# Designing a minibinder for a Thermofilum DUF2250 domain-containing protein

The target is a DUF2250 domain-containing protein from Thermofilum.

Target sequence: MEELEKILKRNDAESTLILDVLRALTVFGGSLWLSELGDAISRVRLGETGYVFDEKAVLKALKKLSSLGVVSLEEKVRASDKASGEKDFLIRLVSEEARRLLLGDPVINNYYSSIAKQGF

Starting binder: SEEEEELEDELLALMEEMNELHRERERRPGKDPEDEERREEEDQVFYALVDIRSALQKELQRVRAEAAQ

Predicted starting complex, target first:
Amino acid sequence: MEELEKILKRNDAESTLILDVLRALTVFGGSLWLSELGDAISRVRLGETGYVFDEKAVLKALKKLSSLGVVSLEEKVRASDKASGEKDFLIRLVSEEARRLLLGDPVINNYYSSIAKQGF
Amino acid sequence: SEEEEELEDELLALMEEMNELHRERERRPGKDPEDEERREEEDQVFYALVDIRSALQKELQRVRAEAAQ
């Protein structure tokens, strides 16, 4: 966990992406498909992301989070418009310490304030 | 502090309840009138949890600020 805290303090592109991944997982049920992640990040930030979703950068961030024991990453086949389905990754937040670190996150707090009367 | 840890534990438990509601909504997306009424009830529960979370966050911020002094 000291490593995650160091990453989150850096304020560079990788650290920002890692934090946004954790925010989305925290808000949206503790798990997300990789294919859902871009939209989920946009939703938690109320449409105000300053970057383009780059799958290579996201996979690198997810592998780092997995190596730290913060998320689990499992390749599965999900239903899609293709008859055989599509390969995707299921991402789960598995670290209580990471959830505890996010308890005061201002982006998460702002998200909940903005949607309280519109449904979830 | 003990007060700080209690508030953090309450928040973690609350957010798990909110996550369970999210997962249940995702499992049953139905459009029937009964499903719509159920979703409205779920929304009201969720709004109540968000209000409780807001109050706990304010209290946690107060307790943390006092501990830093």

All structures and effects on binding here are a computer model's predictions, not measurements.

## 1. N19→H/H22→M

What does N19→H/H22→M in the starting binder do to affinity for the target?

Prediction: It raises it, and this design becomes the running best.

On the binder's first helix, H19 gives up asparagine's hydrogen bond to the backbone of target G29 but lies against both F28 and G29. M22 keeps histidine's contact with target F28 and trades G29 for Y111 and F120. Flexible, nonpolar methionine plausibly suits these aromatic rings, though either change could carry the gain.

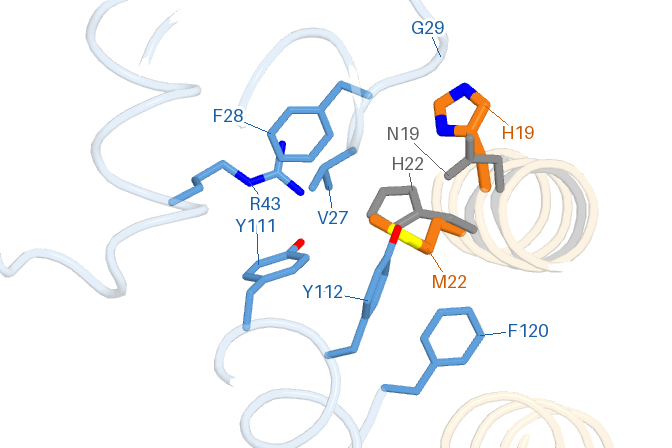
H22→M and N19→H near target F28, G29, Y111 and F120, with the old binder overlaid on the new pose, old side chains gray, new ones orange and target residues blue. The close-ups each come from a single predicted structure, whose polar contacts are dashed; the text goes by what most predictions agree on, which may be fewer bonds.

## 2. D43→W/F46→W/R53→V

Should the D43→W/F46→W/R53→V design bind worse than the running best?

Prediction: Yes, far worse.

On the binder's second helix, W43 gains contact with target F120, but W46 keeps only I115 of phenylalanine's partners, losing Y112 and F120. V53 still touches target Y112 but cannot make arginine's hydrogen bonds to N109 and the L103 backbone. Both losses may contribute.

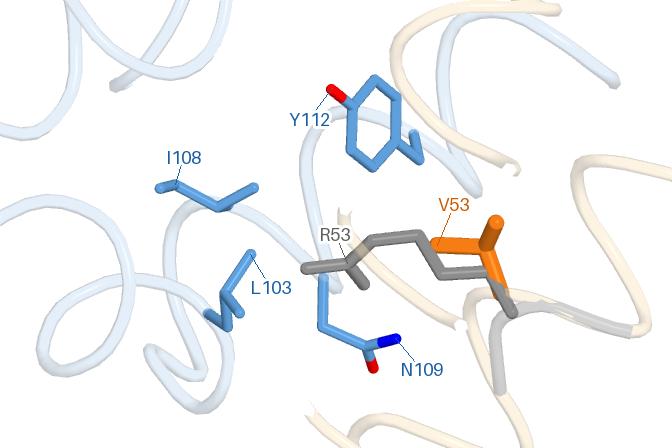
R53→V beside target L103, I108, N109 and Y112.

## 3. R25→K/D43→Y/L60→Q

Is R25→K/D43→Y/L60→Q an upgrade over the running best for binding?

Prediction: No, it's a downgrade.

Binder K25 preserves arginine's contacts with target F120, and Y43 adds contacts with A116, G119 and F120. Farther along the second helix, Q60 hardly reaches target L103, where leucine sat snugly. Losing that nonpolar contact may outweigh the additions.

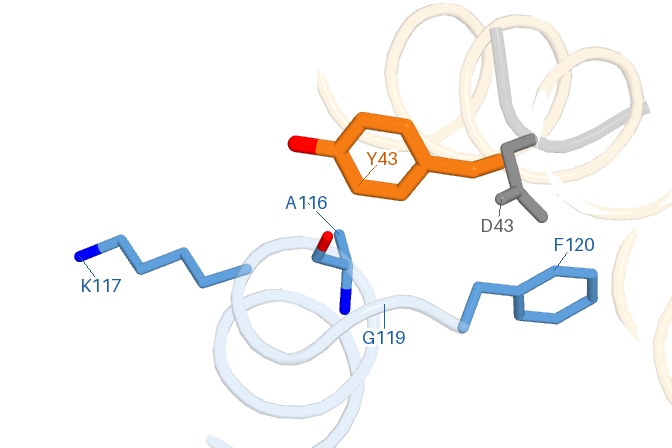
D43→Y beside target A116, K117, G119 and F120.

## 4. E8→P/L21→D/R53→Q

What happens to affinity with E8→P/L21→D/R53→Q?

Prediction: It falls sharply.

The binder cannot be placed reliably, so only the old contacts offer clues. Binder E8 formed a salt bridge with target R100, L21 rested on F120, and R53 hydrogen-bonded to L103 and N109. Proline may also disturb the first helix, while aspartate puts a charge at a nonpolar contact.

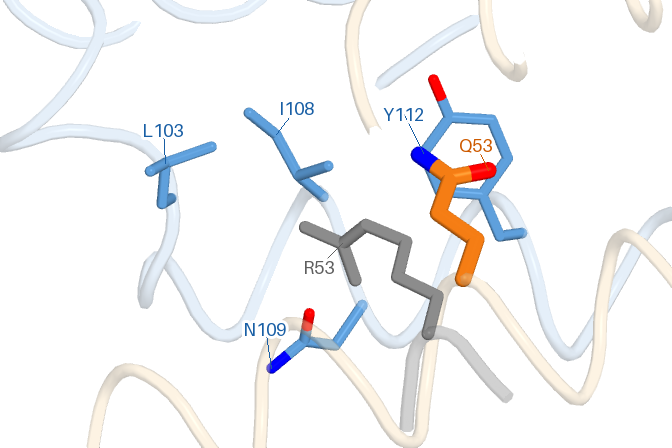
R53→Q overlaid on the earlier design's pose, near target L103, N109 and Y112.

## 5. M15→E/E16→D/Q57→S

Should we expect weaker binding from M15→E/E16→D/Q57→S?

Prediction: No, it should bind better, and all three changes carry forward.

Binder position 15 gives up its contact with target Y112, and both E15 and D16 form salt bridges with target R99. On the second helix, S57 exchanges glutamine's contacts with target G104 and N109 for hydrogen bonds to N109 and the L103 backbone. Pairing acids with R99 is an appealing explanation, but serine may share the credit.

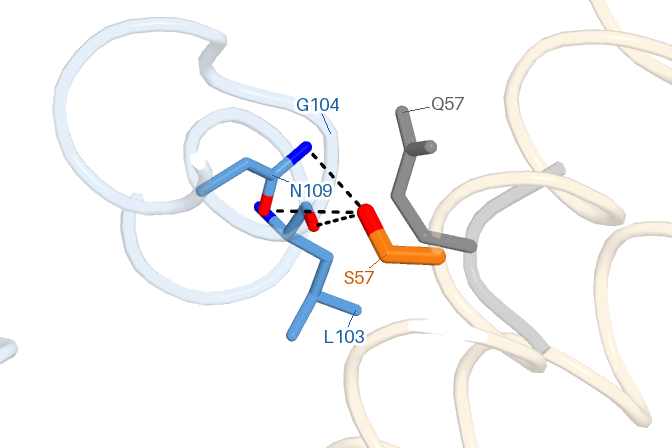
Q57→S beside target L103, G104 and N109.

## 6. L12→Q

Does L12→Q improve on the running best for binding?

Prediction: No, it's a step down.

Binder L12 nestles among target E96, R99, R100 and L103, whereas glutamine only grazes them. Even charged side chains have hydrocarbon stems, and together with L103 these probably make a better seat for leucine than for a polar amide.

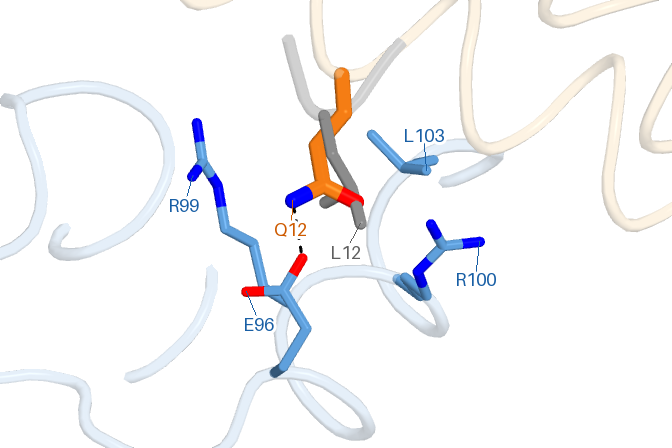
L12→Q among target E96, R99, R100 and L103.

## 7. Y47→A

What does Y47→A do to affinity?

Prediction: It raises it greatly, and A47 joins the running best.

Tyrosine on the binder's second helix leaned on target I115, while alanine merely brushes A116. The gains appear on the other helix: binder E15 and H19 hydrogen-bond to target Y112, and H19 also bonds to the V27 backbone. Removing the bulky ring may let the whole binder settle into a better fit.

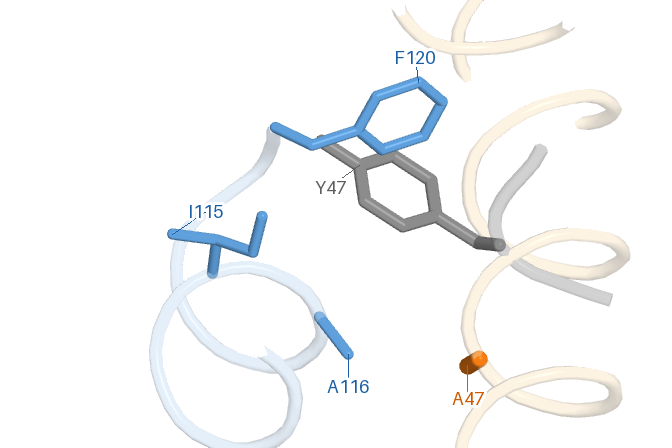
Y47→A near target I115, A116 and F120.

## 8. E15→R

Should the E15→R design bind less well than the running best?

Prediction: Yes, much less well.

Binder E15 paired with target R99 and hydrogen-bonded to Y112. Arginine instead brings a positive charge close to R99, and binder L12 and D16 lose their hold on that residue too. Repulsion likely unsettles the whole patch.

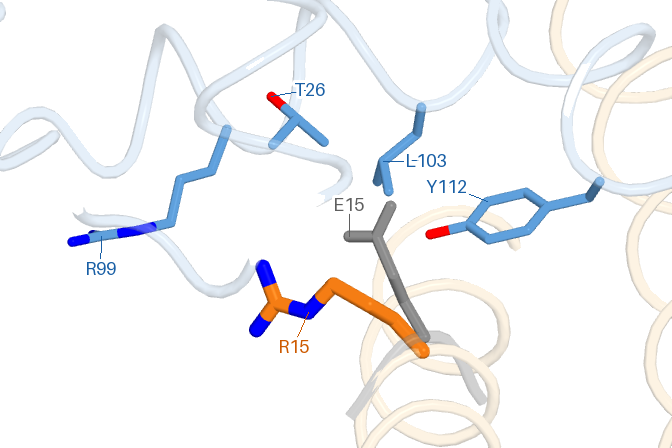
E15→R near target T26, R99, L103 and Y112.

## 9. E15→Y/M18→W/H19→W

Is E15→Y/M18→W/H19→W a step up for binding?

Prediction: No, it's a large step down.

The binder's new rings find plenty to touch: Y15 meets target T26, L103 and Y112, W18 adds V27 and F120, and W19 spreads over T26, G29, G30 and R99. Yet position 15 loses its salt bridge, and neither it nor position 19 hydrogen-bonds to target Y112. Extra bulk seems a poor substitute for matched charge and polarity.

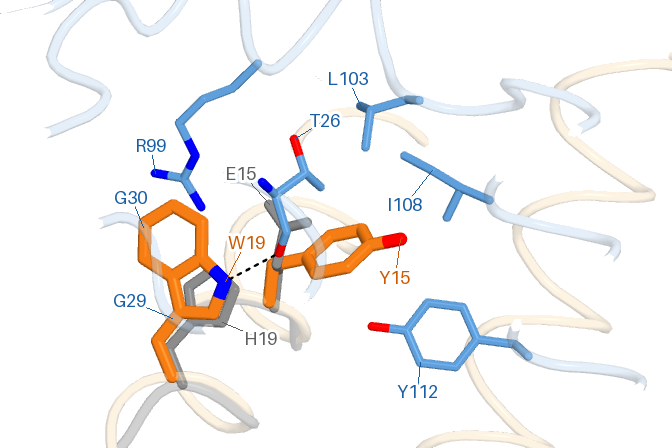
H19→W and E15→Y near target T26, G29, R99 and Y112, with the old binder overlaid on the new pose.

## 10. H19→M/R64→N

How does affinity respond to H19→M/R64→N?

Prediction: It drops steeply.

Binder H19 hydrogen-bonded to target Y112 and the backbone of T26 and V27; methionine simply rests against G29. Near the end of the second helix, the short N64 loses arginine's bonds to the backbone of target R100 and L101. Each helix gives up a polar anchor, and their costs cannot be separated.

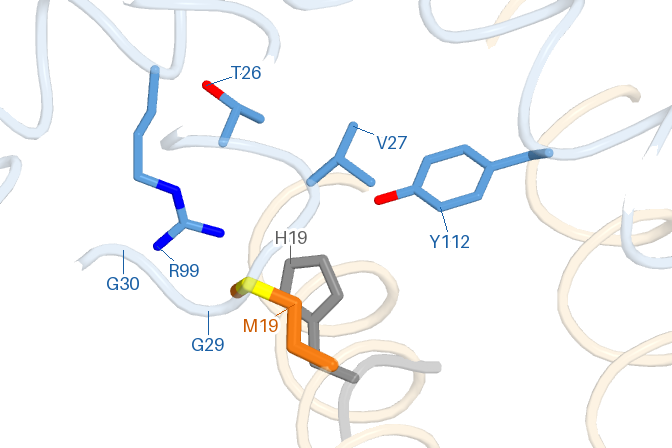
H19→M near target T26, V27, G29 and Y112.

## 11. L60→F

Would you expect L60→F to weaken binding?

Prediction: Yes, it should bind worse than the running best.

Though larger and still nonpolar, phenylalanine makes less contact with target L103 than leucine does. Binder R53 and S57 also lose their hydrogen bonds to the L103 backbone, and S57 its bond to target N109. Shape appears to matter here as well as hydrophobicity.

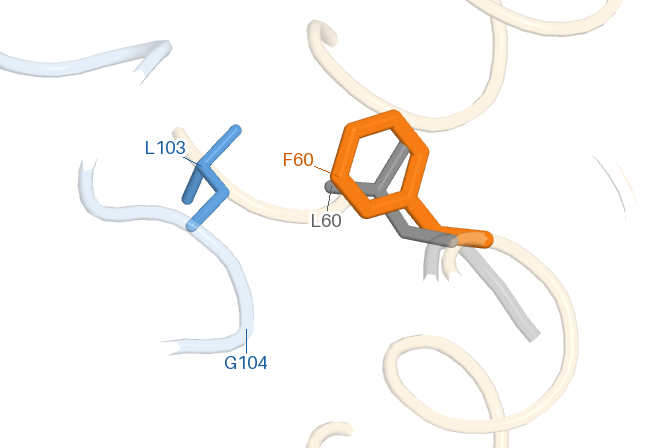
L60→F beside target L103 and G104.

## 12. D43→A/A47→S/R64→K

Does D43→A/A47→S/R64→K count as an upgrade for binding?

Prediction: No, it's a downgrade.

Binder positions 43 and 47 only skim the target, before and after. K64 keeps the positive charge but loses the bonds to the backbone of target R100 and L101, while binder R53 and S57 lose hydrogen bonds too. Arginine's forked hydrogen-bond donor may be what counts, although no design changes R64 alone.

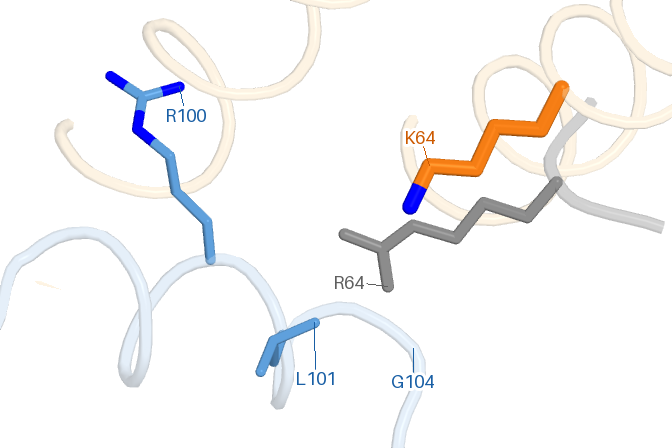
R64→K near target R100, L101 and G104.

## 13. H19→D/S54→N

What does H19→D/S54→N do to affinity?

Prediction: It lowers it.

Binder N54 hydrogen-bonds to target S113 and the N109 backbone, where serine had no lasting contact. D19, however, loses histidine's bonds to target T26, V27 and Y112. Charged aspartate cannot donate hydrogen bonds to backbone carbonyls, which may cost more than N54 gains.

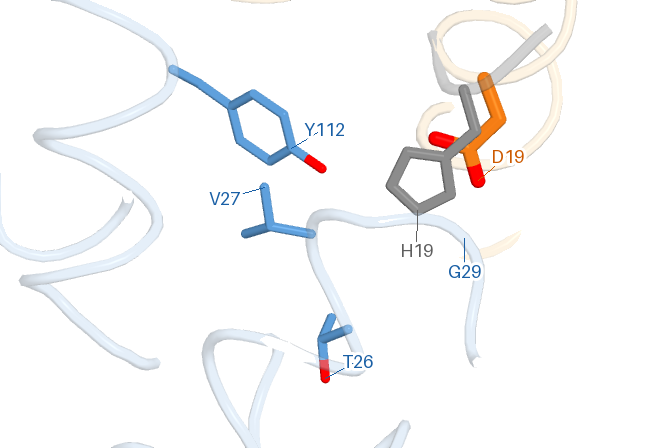
H19→D near target T26, V27, G29 and Y112.

## 14. E5→R

Should the E5→R design bind worse than the running best?

Prediction: No, about the same, and E5 stays.

Near the start of the binder's first helix, either side chain makes only glancing contact with target R100. The position is probably too peripheral for a charge reversal to matter.

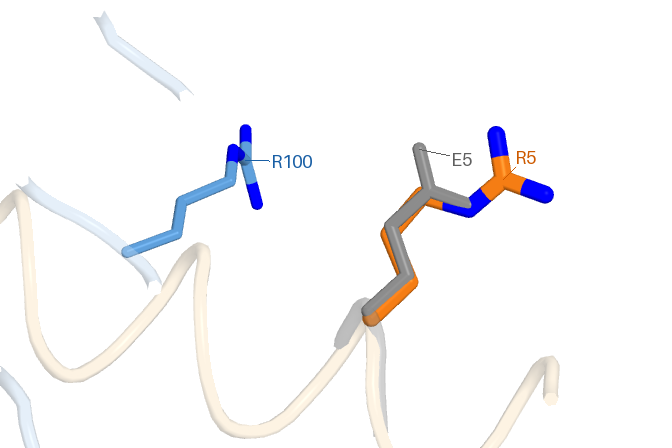
E5→R near target R100.

## 15. E15→D/Q61→N

Is E15→D/Q61→N an upgrade for binding?

Prediction: No, it's a sideways move, and neither change is kept.

Binder N61 preserves glutamine's contact and hydrogen bond with target G104. The shorter D15 loses the salt bridge to target R99 and the bond to Y112, so the contacts do not explain the even result. Perhaps a negative charge near R99 is enough.

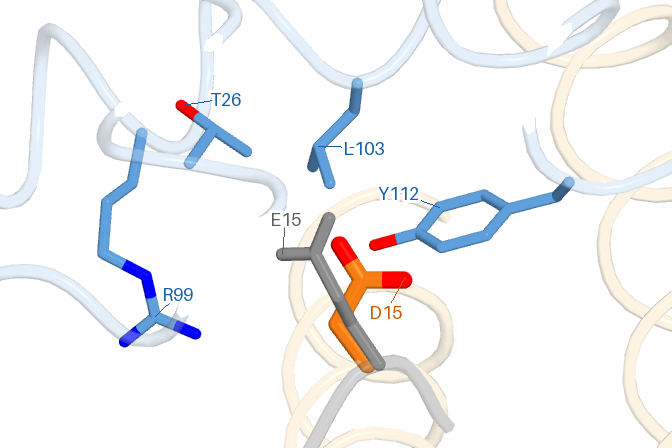
E15→D near target T26, R99, L103 and Y112.

## 16. D9→Q/L12→D

Where does D9→Q/L12→D take affinity?

Prediction: It takes it down.

Binder Q9 loses the salt bridge to target R100. D12 forms salt bridges with target R99 and R100 but gives up leucine's nonpolar contacts, and binder D16 loses its own pairing with R99. As with L12→Q, a polar side chain seems a poor replacement for this leucine.

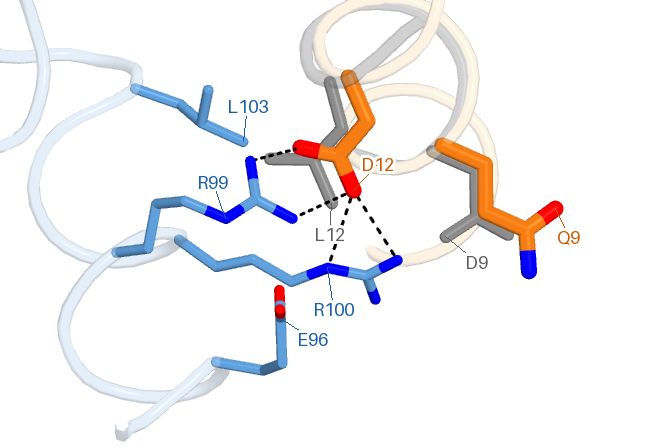
L12→D and D9→Q near target E96, R99, R100 and L103.

## What does this target want from a binder?

The overall best is design 7, which carries M15→E/E16→D/N19→H/H22→M/Y47→A/Q57→S and is predicted to bind far better than the start, with a confidently modelled interface.

Final binder: SEEEEELEDELLALEDEMHELMRERERRPGKDPEDEERREEEDQVFAALVDIRSALSKELQRVRAEAAQ

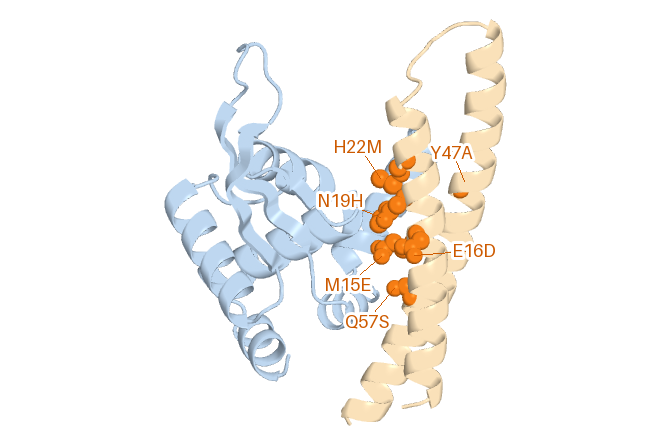
The final complex, with the target pale blue, the binder pale orange and side chains that differ from the start as orange spheres.

On the binder's first helix, the predictions favor acids around a leucine: E8 and D9 face target R100, E15 and D16 face R99, and L12 lies between them. Aspartate also appears tolerated at 15. Histidine is favored at 19 for hydrogen bonding, while binder M18, L21 and M22 cover target Y112 and F120.

On the second helix, they favor a small alanine at 47, nonpolar F46 beside it, and leucine at 60 against target L103. Binder R53, S57, Q61 and R64 supply hydrogen bonds, mostly to the target's backbone.

Single changes argue against arginine at binder position 15, glutamine at 12, and aromatic rings at 47 or 60. Combined changes suggest, less firmly, keeping H19, R53 and R64 and avoiding proline in the first helix. Added contacts are no assurance of better predicted binding when they come at the expense of existing ones.